Side-chain replacements in a minibinder against a Campylobacter NosL family protein

The surface this binder covers, on a NosL family protein from Campylobacter, centres on a loop bearing tyrosine, threonine and leucine side chains. Basic residues lie toward one end of the site, and a helix offering an aspartate and a histidine lies toward the other.

Here is the target: MKFIALLLSAVFALWAGNLTSEANINAYKGAKERIELPKDARCAVCGMPIKNKQWATLIKAGGKDYYFDGVKDMAHFYFADDVAKEAYVSDYYTLEKIDAKEAFYVHGSNVFGPMGEEFIPFKDEAKANSFMKDHAGKGVIKFDEIKTFIGK

And here is the starting binder, 67 residues long: MITEEELEELRELIEQMAEFIEELAAGEGSEEEREEVMDELEEVMIIFERALEHIRNRNRRERREAQ

The two are predicted to dock like this:
């Protein structure tokens, strides 16, 4: 009697365990891929710990991953030379990982990143336009246009 | 004002947060596994807050444009 009840409880616990951390994380991530920060990640430009995962950006170059605390620092690294790089940003609303060249960016808004004024990335142009209206943004631009704003 | 799709998205986020909180309260798993759950909970909370921000701002804008 009690042994059968314990066995049924163990089976139920295994099912619940499969629906716990790993299943819940994977089910949510299955809707949208996000940038995965290593533990104790530091910005490759400013050297500070990346504390705000929602602002994380990523460059893959030369077989290495470089993480940044925002679009602005990532863009400085990206445009510093002509080395082939893959660059990724996080959608402001959903945290979805986006190819940096495919994203839309609002500049000059009243939403500040960890390092002050920031380029706010979006997967959809319509979302960027709405954000620009709602947050006093100065314009919607593409990745290659950022070069103009961070230096000549 | 708020769409059925937006309500469903908010509900799913609330359910996900509740499941992570229950998992943390159970106290099972390694310290690393619990830290991962905490990190994920924080990310879902951010997404939830920003979804509300978008809805509120759109509703405010639409009301002004209708006047």
């Amino acid at each position: 009697m009690k042994f059968i009840a314990l066995l049924l409880s163990a089976v139920f616990a295994l099912w619940a365990g499969n629906l716990t951390s790993e299943a819940n994380i994977n089910a949510y991530k299955g809707a949208k891929e996000r940038i995965e920060l290593p533990k104790d990640a530091r910005c490759a430009v400013c050297g500070m710990p990346i504390k705000n995962k929602q602002w994380a950006t990523l460059i893959k170059a030369g077989g290495k991953d470089y993480y940044f605390d925002g679009v602005k620092d990532m863009a400085h690294f990206y445009f510093a030379d002509d080395v082939a790089k893959e660059a990724y940003v996080s959608d402001y609303y959903t945290l979805e990982k986006i190819d940096a060249k495919e994203a839309f960016y609002v500049h000059g808004s009243n939403v500040f990143g960890p390092m002050g004024e920031e380029f706010i990335p979006f997967k959809d142009e319509a979302k960027a336009n709405s954000f620009m209206k709602d947050h006093a943004g100065k314009g919607v631009i593409k990745f290659d246009e950022i070069k103009t704003f961070i230096g000549k | 004002m708020i769409t059925e799709e937006e309500l469903e998205e908010l509900r799913e986020l609330i359910e996900q947060m509740a499941e992570f909180i229950e998992e943390l309260a159970a106290g099972e798993g390694s310290e690393e596994e619990r830290e991962e759950v905490m990190d994920e909970l924080e990310e879902v909370m951010i997404i939830f807050e920003r979804a509300l921000e978008h809805i509120r701002n759109r509703n405010r804008r639409e009301r002004r444009e209708a006047q």

At the outset, the binder's second helix makes most of the contacts. Its I46, I47 and R50 lie across target Q54 and the loop from Y92 to L95. On either side, binder E40 and E43 pair with target R34, and binder R61 pairs with target D134.

Every structure we discuss is predicted, and every change in binding is computed rather than measured. Each variant is made from, and compared with, the best design so far, which we call the parent sequence.

1. We begin with F20N, in the binder's first helix, which is predicted to improve binding. The phenylalanine has no stable partner on the target, and the asparagine only grazes target N26. The binder settles into a different position, and its E32 loses a salt bridge to target K39. These contacts do not explain the gain, which may come from the new placement as a whole. F20N enters the parent sequence.

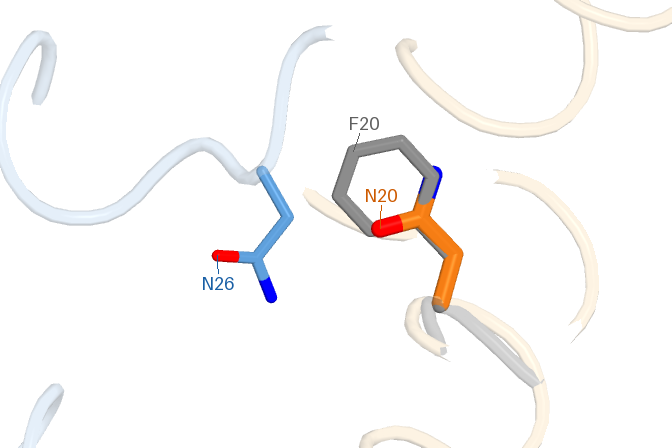
F20N near target N26, with the old binder laid onto the new pose, the old side chain in gray, the new one in orange and the target residue in blue. Dashes in these pictures mark polar contacts in a single prediction; only those that persist from model to model count as bonds in the text.

2. I46T, in the second helix, is predicted to be harmful. Both isoleucine and threonine rest against target Q54, so the partner stays the same. Threonine is smaller and carries a hydroxyl, however, and probably offers less nonpolar surface to bury there. We keep I46.

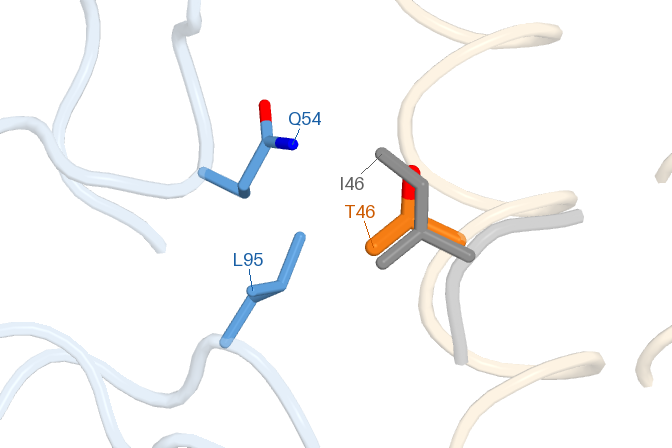
I46T beside target Q54 and L95.

3. The variant Q16A+H54Y is predicted to bind better. In the first helix, Q16 lies against target N26, A27 and Y28 and hydrogen bonds to the backbone of N26 and Y28, whereas alanine retains only the packing against Y28. In the second helix, Y54 meets target Y93 and K127 as the histidine does, perhaps covering them more fully with its larger ring. Binder E9 also gains packing against target Y28, and binder E43 against target K53. We cannot divide the credit between the replacements, and both go forward.

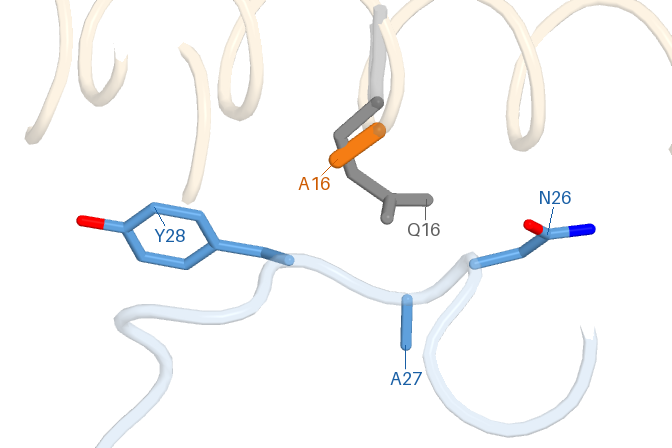
Q16A with target N26, A27 and Y28.

4. For E19Y+R50W, the predicted effect is strongly negative. In the parent sequence, E19 only brushes target N26, while R50 lies against target Q54, Y92 and Y93 and hydrogen bonds to the Y92 backbone. The variant cannot be placed on the target with confidence, so we have no new contacts to read. Losing the well-connected arginine is the likelier cause, although this pair does not isolate it. Neither replacement stays.

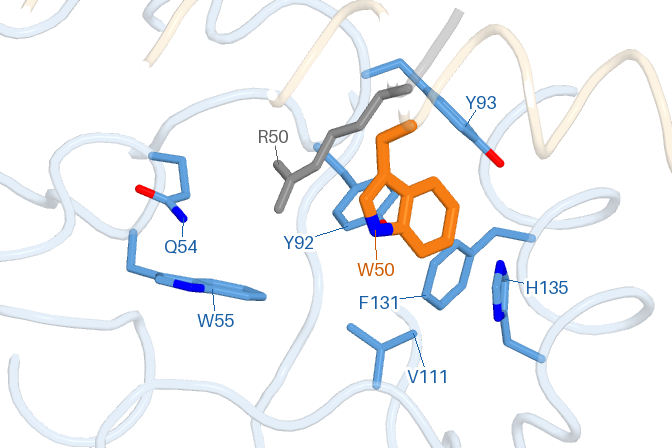
R50W laid onto the earlier pose, among target residues including Q54, W55, Y92 and Y93.

5. E9D is predicted to be harmless, with no real gain either. The glutamate, in the first helix, touches target Y28 and hydrogen bonds to it. Aspartate has the same charge but is one carbon shorter, and it holds no lasting contact. This link to Y28 therefore seems to contribute little. The parent sequence remains as it is.

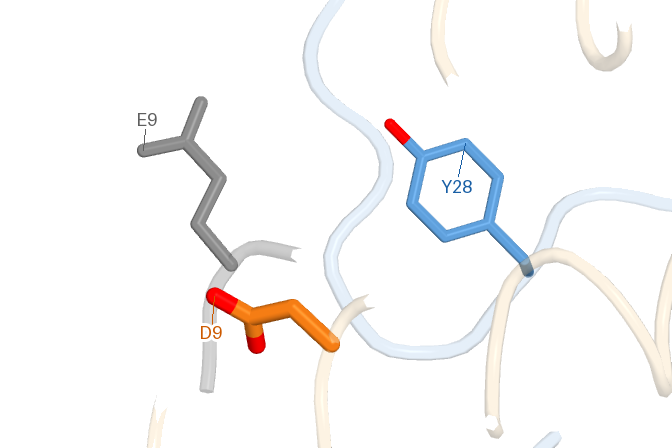
E9D next to target Y28.

6. R50F is predicted to impair binding severely. Phenylalanine still lies against target Q54, Y92 and Y93, but its ring cannot donate the arginine's hydrogen bond to the Y92 backbone. Elsewhere, binder E9 lets go of target Y28 and binder D39 of target K53, while binder E43 gains a salt bridge to K53 and binder R61 reaches target K133. Since position 50 keeps its packing partners, the missing hydrogen bond or positive charge is a plausible cause. R50 stays.

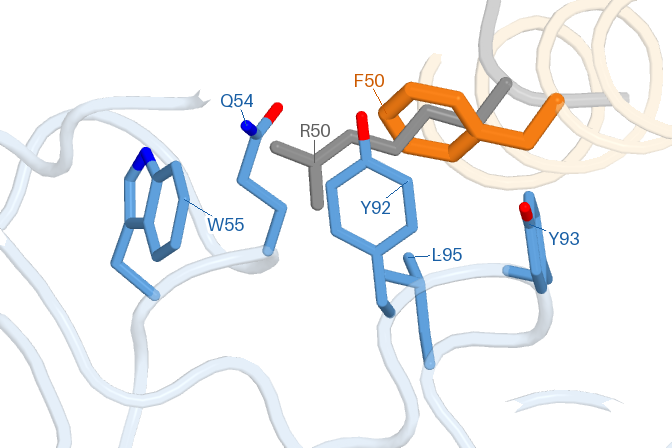
R50F with target Q54, W55, Y92, Y93 and L95.

7. Reversing a charge in the second helix with E36K is predicted to be very harmful. Neither side chain has a persistent contact with the target, yet the binder moves. Its E9 leaves target Y28, and its D39 trades packing against target K53 for a backbone hydrogen bond. An added positive charge may be unwelcome near this basic part of the target, but no direct contact shows that. We retain E36.

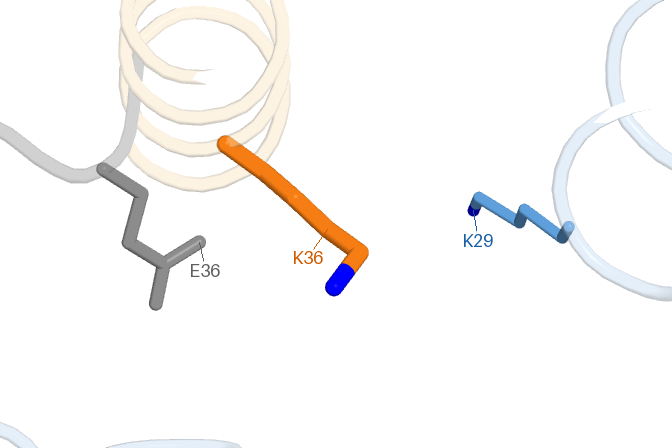
E36K shown with target K29.

8. With E19A+E40A, the design is predicted to bind far worse. E19 gives up a faint touch on target N26, E40 gives up its salt bridge to target R34, and neither alanine finds a partner. The binder repositions, taking its E9 and L13 off target Y28, and new contacts, including a salt bridge from binder E35 to target K39, do not compensate. The lost E40 bridge is the natural suspect, though E40A is not tested alone. Both replacements are dropped.

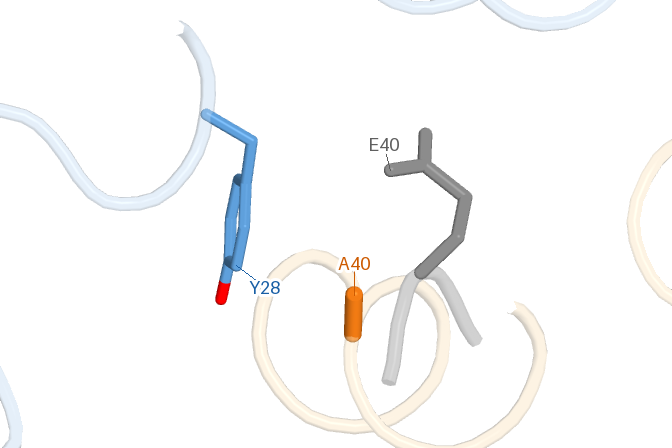
E40A and target Y28, with the old binder laid onto the new pose.

9. E43A is predicted to be helpful. The glutamate, in the second helix, forms a salt bridge with target R34 and lies against K53 and L95, whereas alanine only just reaches these residues. Burying a carboxylate beside a leucine means stripping away water, and that cost may exceed what the bridge returns, especially with binder E40 already paired to R34. Meanwhile, binder E9 loses its packing against target Y28, and binder E36 comes close to the similarly charged target E22. E43A joins the parent sequence.

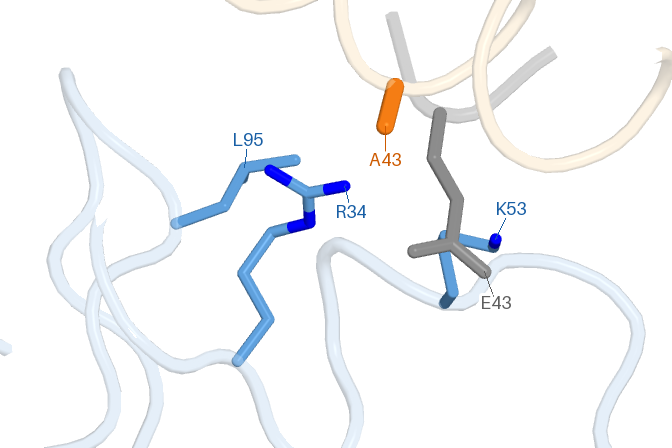
E43A among target R34, K53 and L95.

10. The predicted effect of I46E is sharply negative. The isoleucine now sits against both Q54 and L95 of the target, and with glutamate there is no reliable bound arrangement. Together with the threonine result, this suggests that position 46 needs nonpolar bulk and tolerates a charge even less than a hydroxyl. Isoleucine remains.

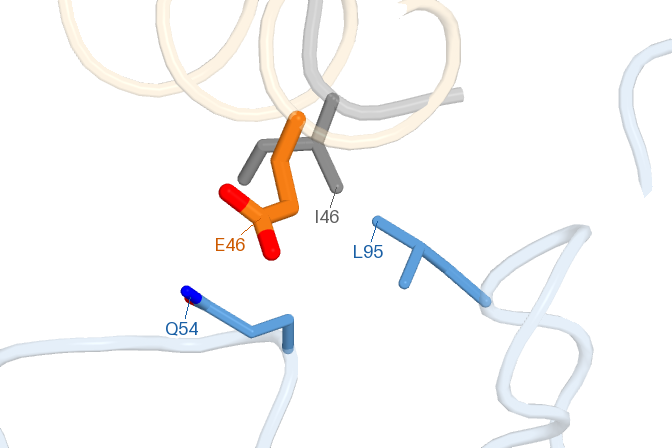
I46E laid onto the earlier pose, beside target Q54 and L95.

11. Back in the first helix, E23M is predicted to impair binding. Glutamate makes only glancing contact with target T20, and methionine makes none that lasts. The binder shifts, and its E36 moves away from target E22. So faint a lost contact offers little explanation for the result. We keep E23.

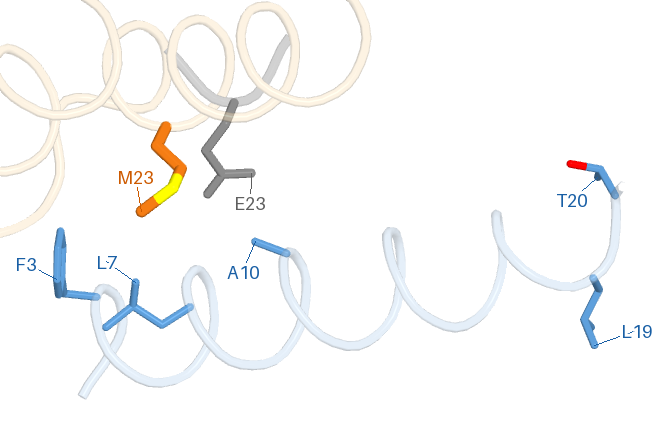
E23M with target F3, L7, A10, L19 and T20.

12. R50Y is predicted to be highly harmful. Where arginine spans target Q54, Y92 and Y93 and bonds to the Y92 backbone, the tyrosine variant has no dependable placement. Tyrosine can donate a hydrogen bond, but a hydroxyl on a rigid, neutral ring presumably cannot stand in for the charged tip of a flexible chain. The parent sequence is unchanged.

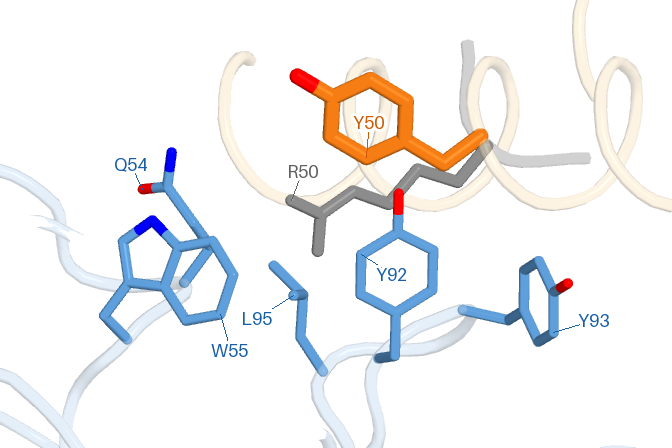
R50Y laid onto the earlier pose, with target Q54, W55, Y92, Y93 and L95.

13. The A16Y variant is predicted to bind much worse. Alanine fits against target Y28, but tyrosine has no settled contact, and binder L13 loses Y28 as well. The binder moves so that its I14, M17 and I21 meet target V11, L7 and I4, respectively, near the amino terminus. The ring is probably too large for the space beside Y28, and the new hydrophobic contacts do not make up for the disruption. A16 stays.

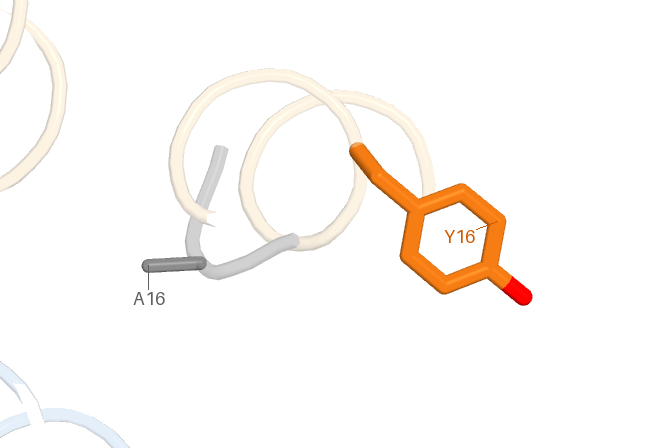
A16Y, with the old binder laid onto the new pose and no target residue close enough to draw.

14. Toward the far end of the second helix, R61Y is predicted to impair binding greatly. Arginine forms a salt bridge with target D134, which an uncharged tyrosine cannot do, and the variant yields no trustworthy pose. That bridge may hold this end of the helix in place. We retain R61.

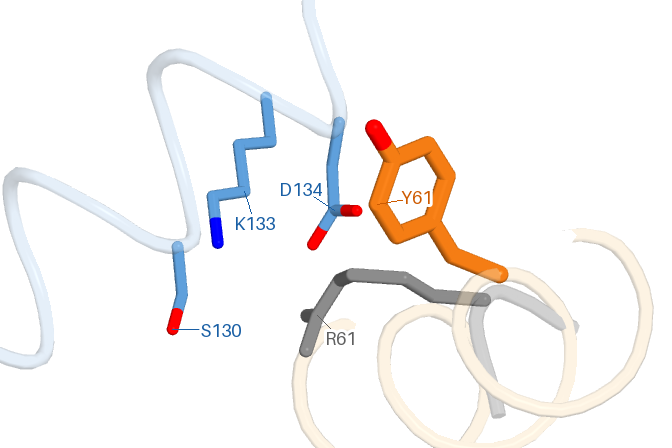
R61Y laid onto the earlier pose, near target S130, K133 and D134.

15. At the same position, R61N has a strongly negative predicted effect. Asparagine is polar, but it lacks both the charge and the reach that arginine brings to target D134, and the binder's placement again becomes uncertain. With a large and a small neutral side chain faring alike, the lost salt bridge is the simplest shared explanation. This replacement is also discarded.

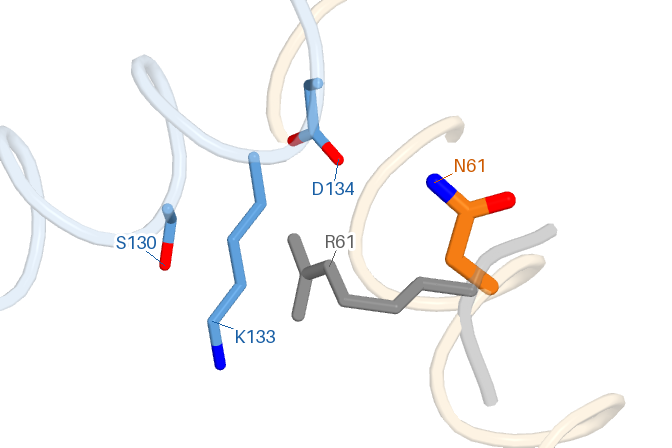
R61N laid onto the earlier pose, with target S130, K133 and D134.

16. A43D is predicted to be harmful. Alanine hardly reaches target R34, K53 and L95, while aspartate forms salt bridges with R34 and K53 and presses against K53 and L95. Elsewhere, binder R50 loses its packing against target Q54, and binder E36 draws away from target E22. Alanine has now outperformed both acids here, which fits the idea that burying a charge at this spot costs more than its bridges repay. We keep A43.

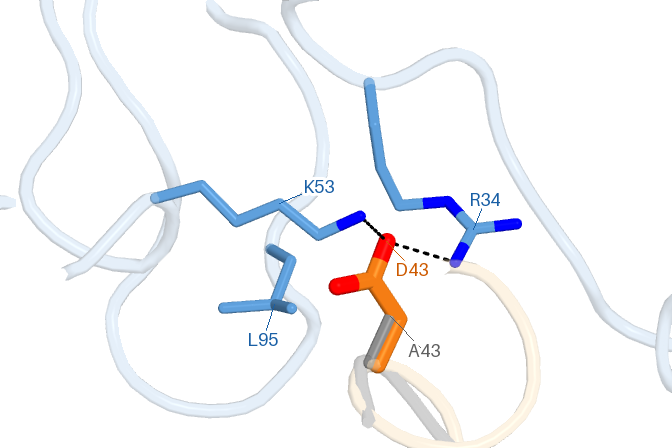
A43D among target R34, K53 and L95.

17. The pair E9D+V37T is predicted to impair binding substantially. Position 9 exchanges a light touch on target Y28 for packing against N26. In the second helix, valine rests on target I25, and the more polar threonine loses that contact. The binder shifts, its E40 gains a hydrogen bond to target Y28, and its E36 leaves target E22. Suspicion falls on V37T, because E9D alone is predicted to be harmless, although that comparison uses an earlier parent sequence. Neither goes forward.

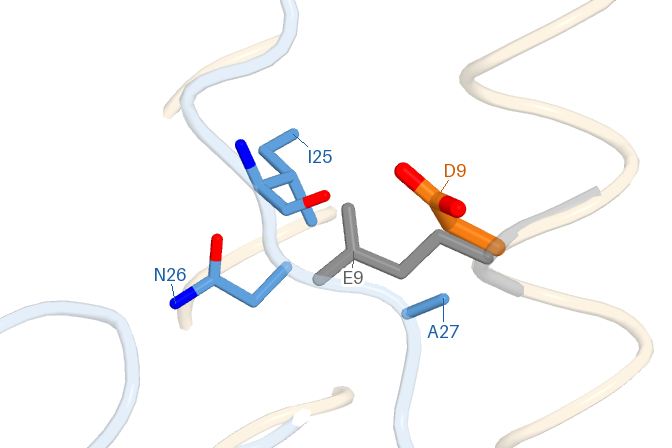
E9D with target I25, N26 and A27, the old binder laid onto the new pose.

18. R50F, this time in a parent sequence carrying A43, is predicted to be very harmful. The arginine still lies along target Q54, Y92 and Y93 with its backbone hydrogen bond, but now the phenylalanine variant cannot be positioned reliably at all. Aromatic bulk appears to be a poor substitute in either background, and R50 remains.

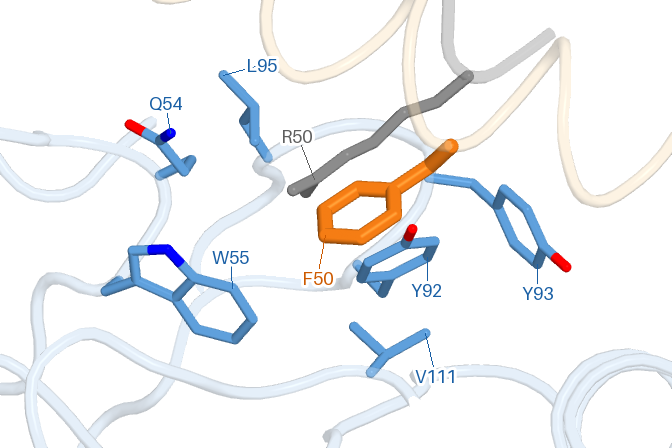
R50F laid onto the earlier pose, among target residues including Q54, Y92 and Y93.

19. With E12Y, in the first helix, the design is predicted to bind worse. Glutamate lies against target K29, whereas tyrosine lies against target N24 in a shifted pose that also separates binder E36 from target E22. An acid may suit the neighbourhood of that lysine, even though no salt bridge appears. We keep E12.

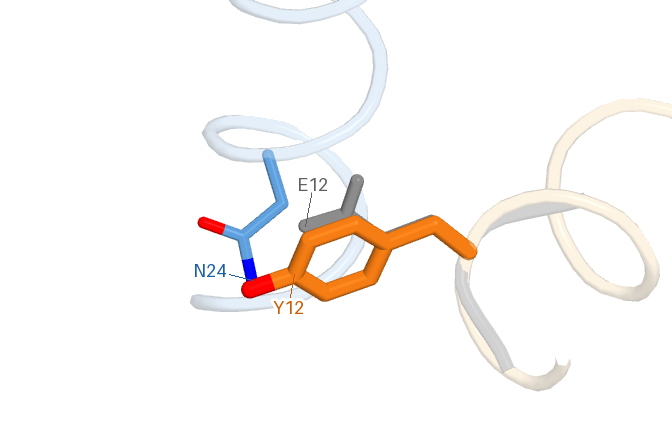
E12Y beside target N24, with the old binder laid onto the new pose.

The best design overall carries Q16A+F20N+E43A+H54Y. It is predicted to bind far better than the starting design, and its interface is modelled with confidence.

Here is its sequence: MITEEELEELRELIEAMAENIEELAAGEGSEEEREEVMDELEAVMIIFERALEYIRNRNRRERREAQ

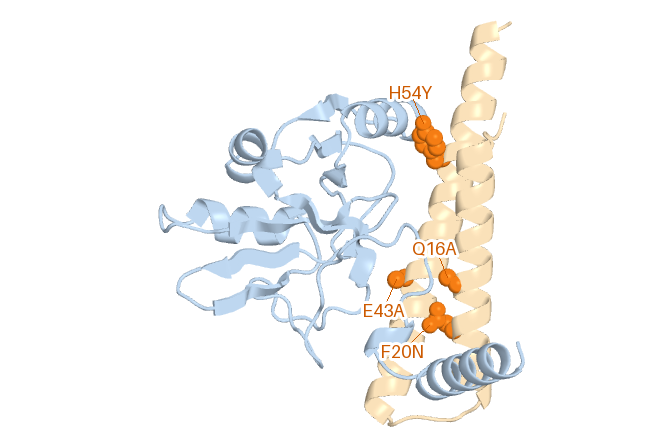
The whole final complex, with the target in pale blue, the binder in pale orange and the side chains that differ from the start as orange spheres.

So what does this target want from a binder? The predictions favor an interface carried by the second helix, with arginine at position 50 to lie along target Y92 and Y93 and bond to the backbone, and arginine at 61 to pair with target D134. They favor a nonpolar side chain at 46, against target Q54 and L95. The best design also keeps V37 on target I25, E40 paired with target R34 and Y54 against target Y93 and K127, although the evidence for these comes from paired replacements. Binder I47, E53 and N57 make contacts too, but remain untested.

Elsewhere, the predictions favor alanine over an acid at binder position 43, a small side chain at 16 beside target Y28, and asparagine over phenylalanine at 20. They also favor keeping the glutamates at 12, 23 and 36, for reasons the contacts leave largely open. They argue against aromatic rings at 16 and 50, neutral side chains at 61 and polar ones at 46. And as position 43 shows, extra salt bridges do not by themselves mean better predicted binding.